Student: The target is an Lrp/AsnC ligand binding domain-containing protein from the Terrabacteria group, possibly just one domain of it: MISAVILIEAEPSAIADLAERIVEIDRVSEVYSVTGEFDLVVMVRVNKHEDLADVVTGSIARLDGIRRTHSMVAFRSYRDADFAWDFD

The starting antibody Fv, with its heavy chain (HC) and light chain (LC) each numbered sequentially, is: VH: QVQLVQSGAEVKKPGASVKVSCKASGYIFTNFLINWVRQATGQGLEWMGGMNFNSGNTGYAQKFQGRVTMTTNTAISTAYMELSSLRSEDTAVYYCVRLKVVKLSFSLIFLLGPWGQGTLVTVSS VL: QSVLTQPPSASGTPGQRVTISCSGSSSNAEGQSVSWYQQLPGTAPKLLIYSNNYRKSGVPDRFSGSKSGTSASLAIGGLQSEDEADYYCAANIGIYSLAIVFGGGTRLTVL

Tutor: The structures, and every verdict on whether binding rises, falls or holds, come from computation rather than measurement.

Student: What does HC serine 105 to asparagine do? The serine makes a backbone-to-backbone hydrogen bond with target Val31.

Tutor: This candidate is predicted to bind better and becomes the current lead. Asparagine keeps that bond and adds one to the backbone of target Ser33, probably because its amide reaches farther than a hydroxyl.

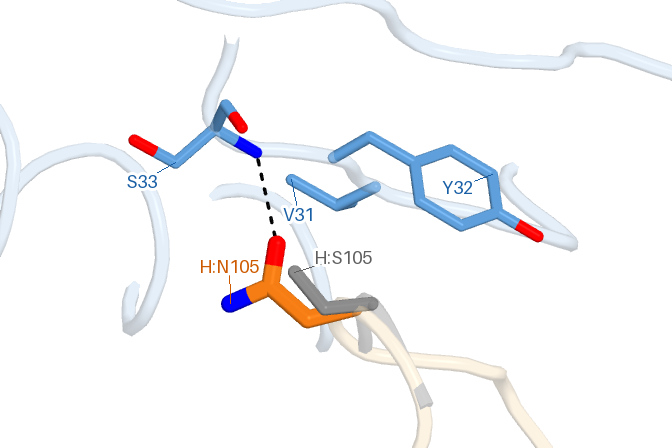
HC serine 105 to asparagine near target Val31, Tyr32 and Ser33, with the old side chain gray, the new one orange and the target blue. Dashes in these pictures mark polar contacts in a single prediction; the text follows the consensus of the predictions, so the two can differ.

Student: Next come HC tyrosine 27 to tryptophan and HC valine 102 to leucine. The tyrosine hydrogen-bonds to target Asp26 and touches Arg27; the valine meets target Val23, Val28 and Ser29.

Tutor: Predicted binding is far worse. Tryptophan trades the tyrosine's contacts for target Asn47, and leucine loses Val28. Either substitution could be responsible.

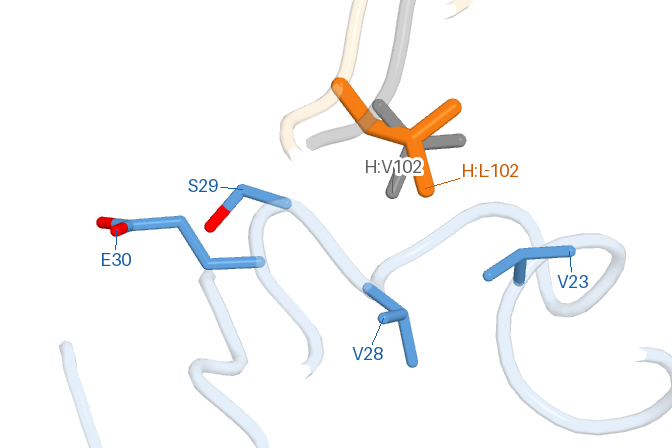
HC valine 102 to leucine beside target Val23, Val28, Ser29 and Glu30.

Student: What about HC asparagine 31 to glutamate, LC tyrosine 54 to arginine and LC isoleucine 93 to leucine? The asparagine touches target Trp85, the tyrosine target Glu20, and the isoleucine nothing consistently.

Tutor: Together they are predicted to bind better, and all three carry forward. Glutamate meets target Met1, arginine forms a salt bridge with Glu20, and leucine stays out of contact. LC Tyr96 also gains a backbone bond with target Asp86. The new bonds may help, but no substitution can be credited alone.

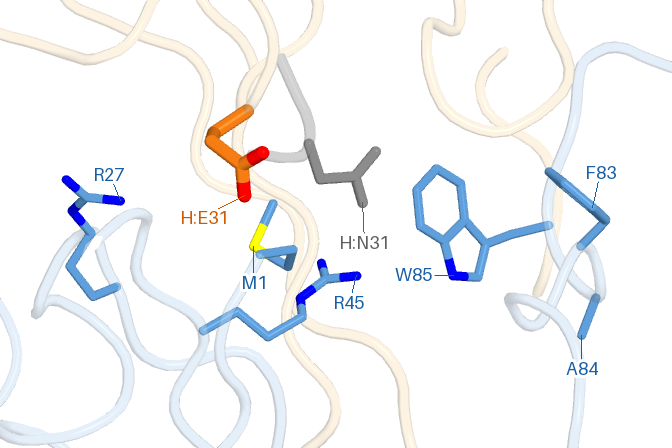
HC asparagine 31 to glutamate, with target Met1, Arg45 and Trp85 among its neighbours.

Student: And HC lysine 103 to arginine? The lysine lies against target Glu30 and pairs its backbone with Ser29 and Val31.

Tutor: Binding is predicted to be about the same, so lysine stays. Arginine keeps those contacts and adds target Tyr32. This position probably works mainly through its backbone, which both residues supply.

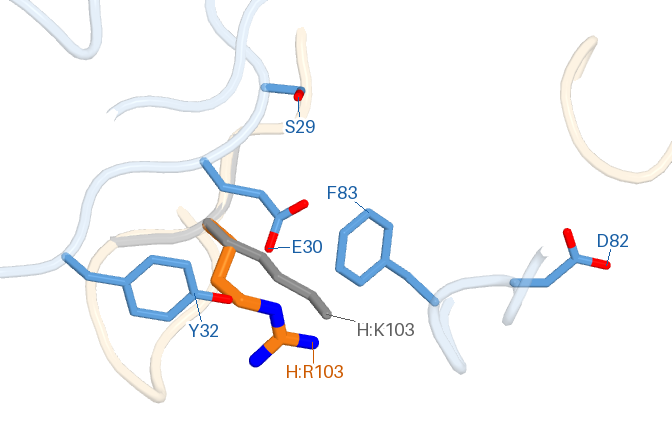
HC lysine 103 to arginine near target Ser29, Glu30 and Tyr32.

Student: How does HC valine 102 to leucine fare alone, starting again from contacts with target Val23, Val28 and Ser29?

Tutor: It is predicted to bind far worse. The Val28 contact disappears, and both HC Leu111 and LC Tyr50 stop resting against target Glu24. The site seems to suit compact valine, with a longer side chain unsettling its neighbours.

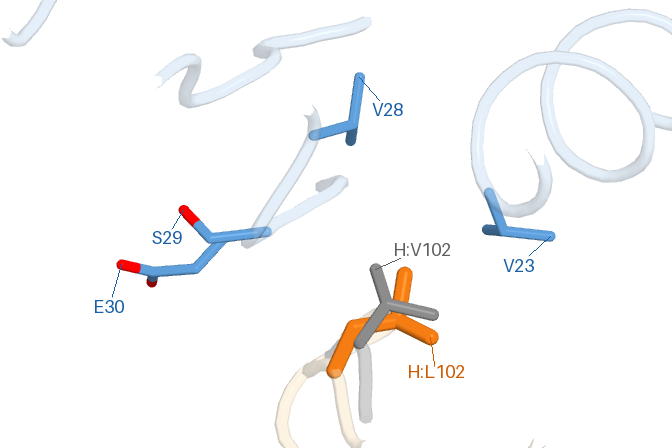
HC valine 102 to leucine among target Val23, Val28, Ser29 and Glu30.

Student: Suppose we combine HC phenylalanine 106 to glycine with LC arginine 54 to isoleucine. The phenylalanine has no lasting target contact, while the arginine has its salt bridge to target Glu20.

Tutor: The pair is predicted to bind better and becomes the current lead. Glycine grazes target Tyr32, isoleucine still touches Glu20, and LC Ser57 gains contact with target Arg21. The salt bridge appears dispensable. Glycine may let the loop settle, though the two effects cannot be separated.

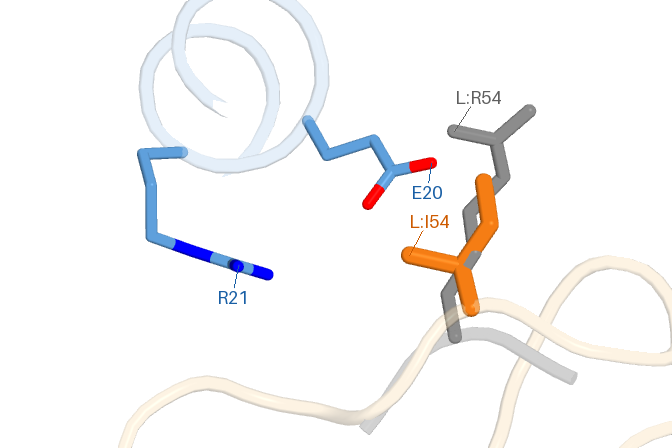
LC arginine 54 to isoleucine beside target Glu20 and Arg21.

Student: Now take HC lysine 100 to isoleucine, valine 101 to tyrosine and lysine 103 to arginine. Lys100 hydrogen-bonds to the backbone of target Val23, Ile25 and Val28. Val101 touches target Trp85, and Lys103 pairs with target Ser29 and Val31.

Tutor: The prediction is far worse binding, and the candidate cannot be placed reliably on the target. Arginine was tolerated alone, so suspicion falls on the other two. Isoleucine lacks lysine's hydrogen-bonding amine, and tyrosine may be too bulky.

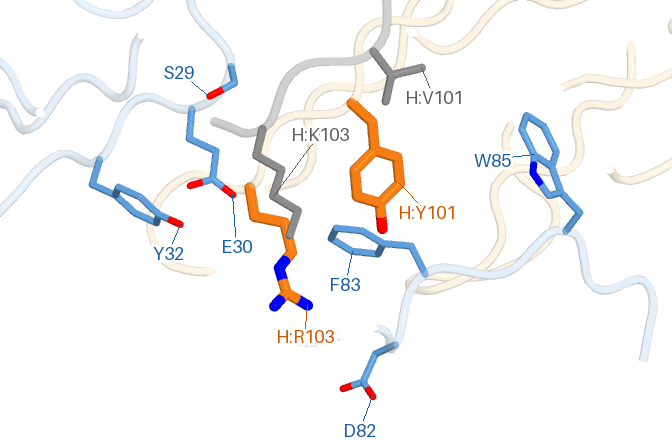
HC lysine 103 to arginine and valine 101 to tyrosine, shown with target Ser29, Glu30, Tyr32 and Trp85.

Student: What of HC valine 102 to glutamine with HC glycine 106 to serine? Here the valine touches target Val23 and Ser29, and the glycine just brushes target Tyr32.

Tutor: This candidate is predicted to bind far worse. Glutamine moves to target Glu30 and bonds to the Val31 backbone, serine holds no contact, and HC Leu104 loses target Val23. Lost hydrophobic contact is a plausible cause, and again a longer residue replaces valine, but serine may contribute.

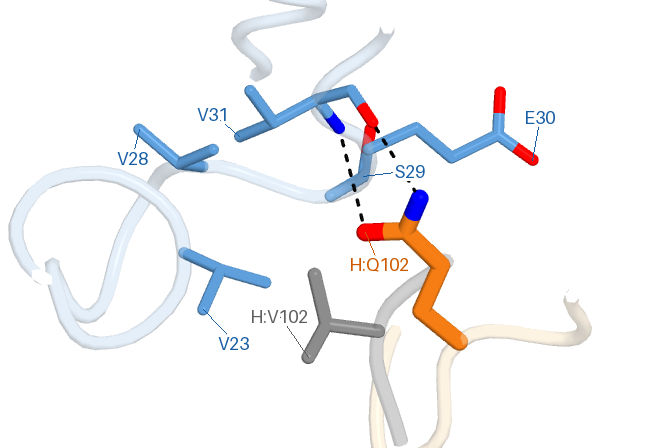
HC valine 102 to glutamine near target Val23, Ser29, Glu30 and Val31.

Student: And LC tyrosine 96 to arginine? The tyrosine rests against target Ala84 and shares a backbone bond with Asp86.

Tutor: Predicted binding is essentially unchanged, and tyrosine stays. Arginine retains both contacts and adds target Trp85. Here too, the backbone seems to matter more than the side chain.

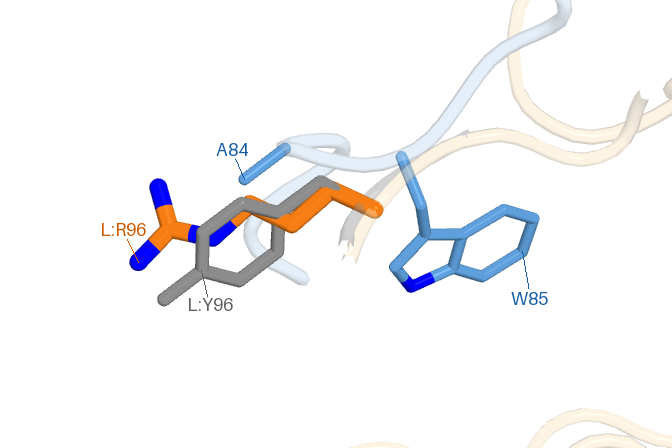
LC tyrosine 96 to arginine beside target Ala84 and Trp85.

Student: Consider HC tyrosine 27 to glutamate with LC serine 57 to lysine. The tyrosine now only skims target Asp26. The serine touches target Arg21 and bonds to Glu24 through both backbone and side chain.

Tutor: They are predicted to bind worse. Glutamate forms a salt bridge with target Arg27 but sits near the like charge of Asp51, and lysine loses the side-chain bond to Glu24. The binder also shifts, pulling HC Asn52 off target Asp86 and Phe87. These costs probably outweigh the bridge.

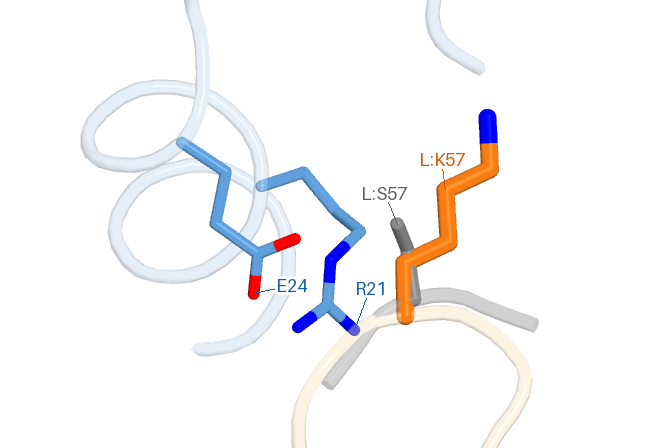
LC serine 57 to lysine next to target Arg21 and Glu24.

Student: What happens with HC tyrosine 27 to arginine, serine 55 to isoleucine and asparagine 105 to phenylalanine? Besides the tyrosine's faint contact, Ser55 hydrogen-bonds to target Asp86, and Asn105 to the backbone of target Val31 and Ser33.

Tutor: Far worse binding is predicted. Arginine forms salt bridges with target Asp51 and Asp54 but approaches positively charged Arg27. Phenylalanine spreads across target Ala19 and Val31 to Ser33, yet gives up the Ser33 bond. Isoleucine loses Asp86, as does HC Asn52. The extra contact apparently cannot replace those hydrogen bonds, though the blame cannot be divided.

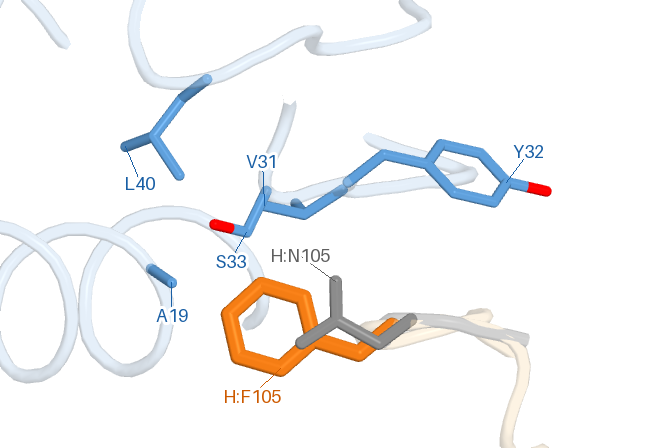
HC asparagine 105 to phenylalanine among target Ala19, Val31, Tyr32 and Ser33.

Student: How about HC glutamate 31 to arginine, where the glutamate touches target Met1?

Tutor: It is predicted to bind worse. Arginine still touches Met1, so the contacts do not explain this. A positive charge may be unwelcome near target Arg45.

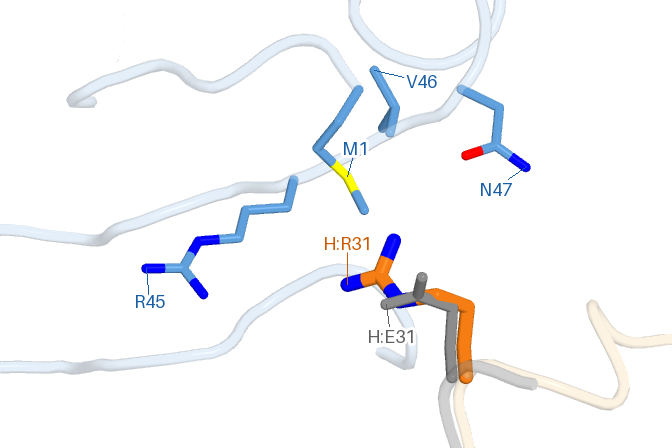
HC glutamate 31 to arginine near target Met1, Arg45, Val46 and Asn47.

Student: Then there are HC isoleucine 28 to threonine, phenylalanine 32 to lysine and asparagine 52 to arginine. Ile28 grazes target Arg27 and Asn47, Phe32 meets target Asp26, and Asn52 bonds to target Asp86 while touching Phe87.

Tutor: The candidate is predicted to bind far worse. Threonine just brushes Asn47, lysine holds no contact, and arginine turns toward target Phe83 and the Trp85 backbone. HC Ser55 and Asn57 also release Asp86. Losing that polar cluster is a likely contributor.

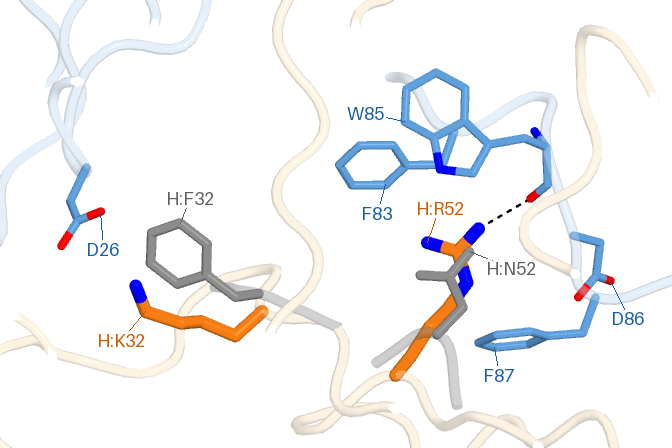
HC asparagine 52 to arginine and phenylalanine 32 to lysine, with target Asp26, Phe83, Trp85, Asp86 and Phe87.

Student: What about HC asparagine 57 to tyrosine with HC glycine 59 to isoleucine? The asparagine bonds to target Asp86, and the glycine lightly touches target Phe87.

Tutor: Predicted binding is worse. Both new side chains meet Phe87, but HC Trp47 and Asn52 lose it, and the bonds from positions 52 and 57 to Asp86 vanish. The added bulk seems to displace existing partners.

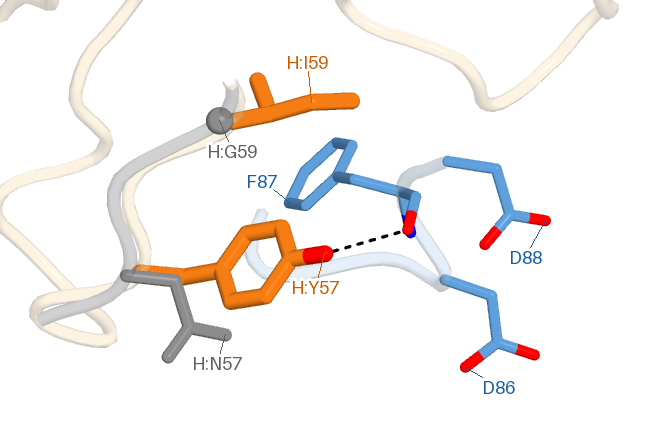
HC asparagine 57 to tyrosine and glycine 59 to isoleucine beside target Asp86, Phe87 and Asp88.

Student: And HC leucine 111 to valine? The leucine lies against target Glu24.

Tutor: This one is predicted to bind worse. Valine makes no lasting target contact, probably because it is too short to reach.

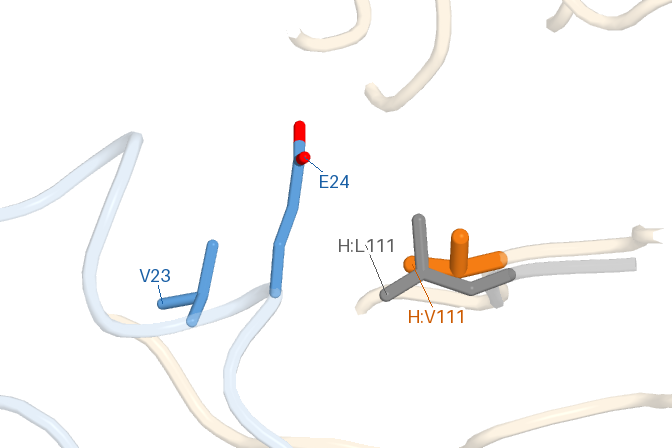
HC leucine 111 to valine near target Val23 and Glu24.

Student: What comes of HC asparagine 52 to lysine, HC glycine 59 to threonine and LC lysine 56 to arginine? The asparagine holds target Asp86 and Phe87, the glycine skims Phe87, and the lysine lies along target Glu24 in a salt bridge.

Tutor: They are predicted to bind worse. The new lysine forms a salt bridge with Asp86, threonine grazes target Asp88, and arginine keeps the Glu24 bridge with less packing. However, HC Ser55 and Asn57 lose their Asp86 bonds, and HC Trp47 loses Phe87. One charge pair may be a poor exchange for that network.

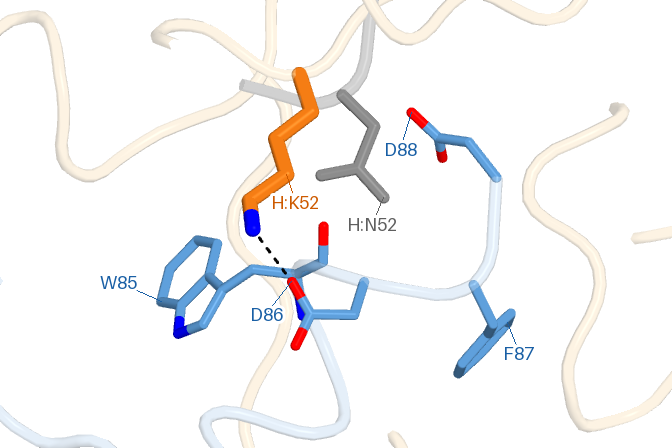
HC asparagine 52 to lysine among target Trp85, Asp86, Phe87 and Asp88.

Student: Which design comes out best overall?

Tutor: The current lead, with HC Glu31, Asn105 and Gly106 and LC Ile54 and Leu93. It is predicted to bind far better than the start, with a confidently modelled interface: VH: QVQLVQSGAEVKKPGASVKVSCKASGYIFTEFLINWVRQATGQGLEWMGGMNFNSGNTGYAQKFQGRVTMTTNTAISTAYMELSSLRSEDTAVYYCVRLKVVKLNGSLIFLLGPWGQGTLVTVSS VL: QSVLTQPPSASGTPGQRVTISCSGSSSNAEGQSVSWYQQLPGTAPKLLIYSNNIRKSGVPDRFSGSKSGTSASLAIGGLQSEDEADYYCAANLGIYSLAIVFGGGTRLTVL

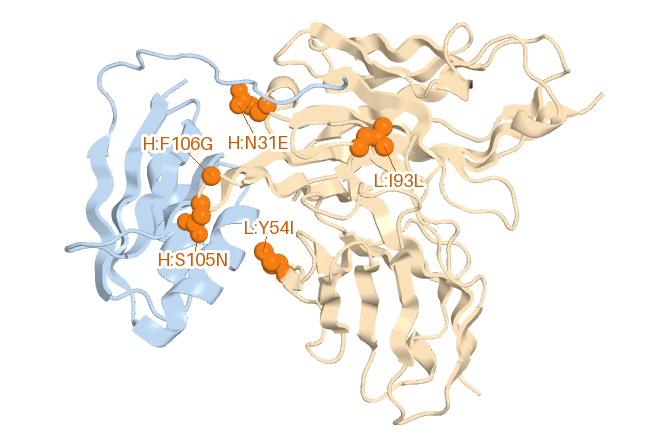
The final complex, with the target pale blue, the binder pale orange and side chains that differ from the start as orange spheres.

Student: So what does this target want from a binder?

Tutor: The predictions favor an HC loop paired with the target strand from Ser29 to Ser33. That means compact valine at 102, lysine or arginine at 103, and asparagine at 105 to reach the backbone. HC Lys100 probably anchors the loop through its hydrogen bonds.

At target Glu24, they favor the reach of HC Leu111, alongside polar contacts from LC Tyr50, Lys56 and Ser57. At target Asp86, they favor small polar partners, HC Asn52, Ser55 and Asn57, with room for HC Trp47 against target Phe87. LC position 96 contributes a backbone bond and accepts tyrosine or arginine.

Avoid longer side chains at HC 102, arginine in place of HC Glu31, and bulk around target Asp86 and Phe87. Be wary of new salt bridges that cost several existing hydrogen bonds.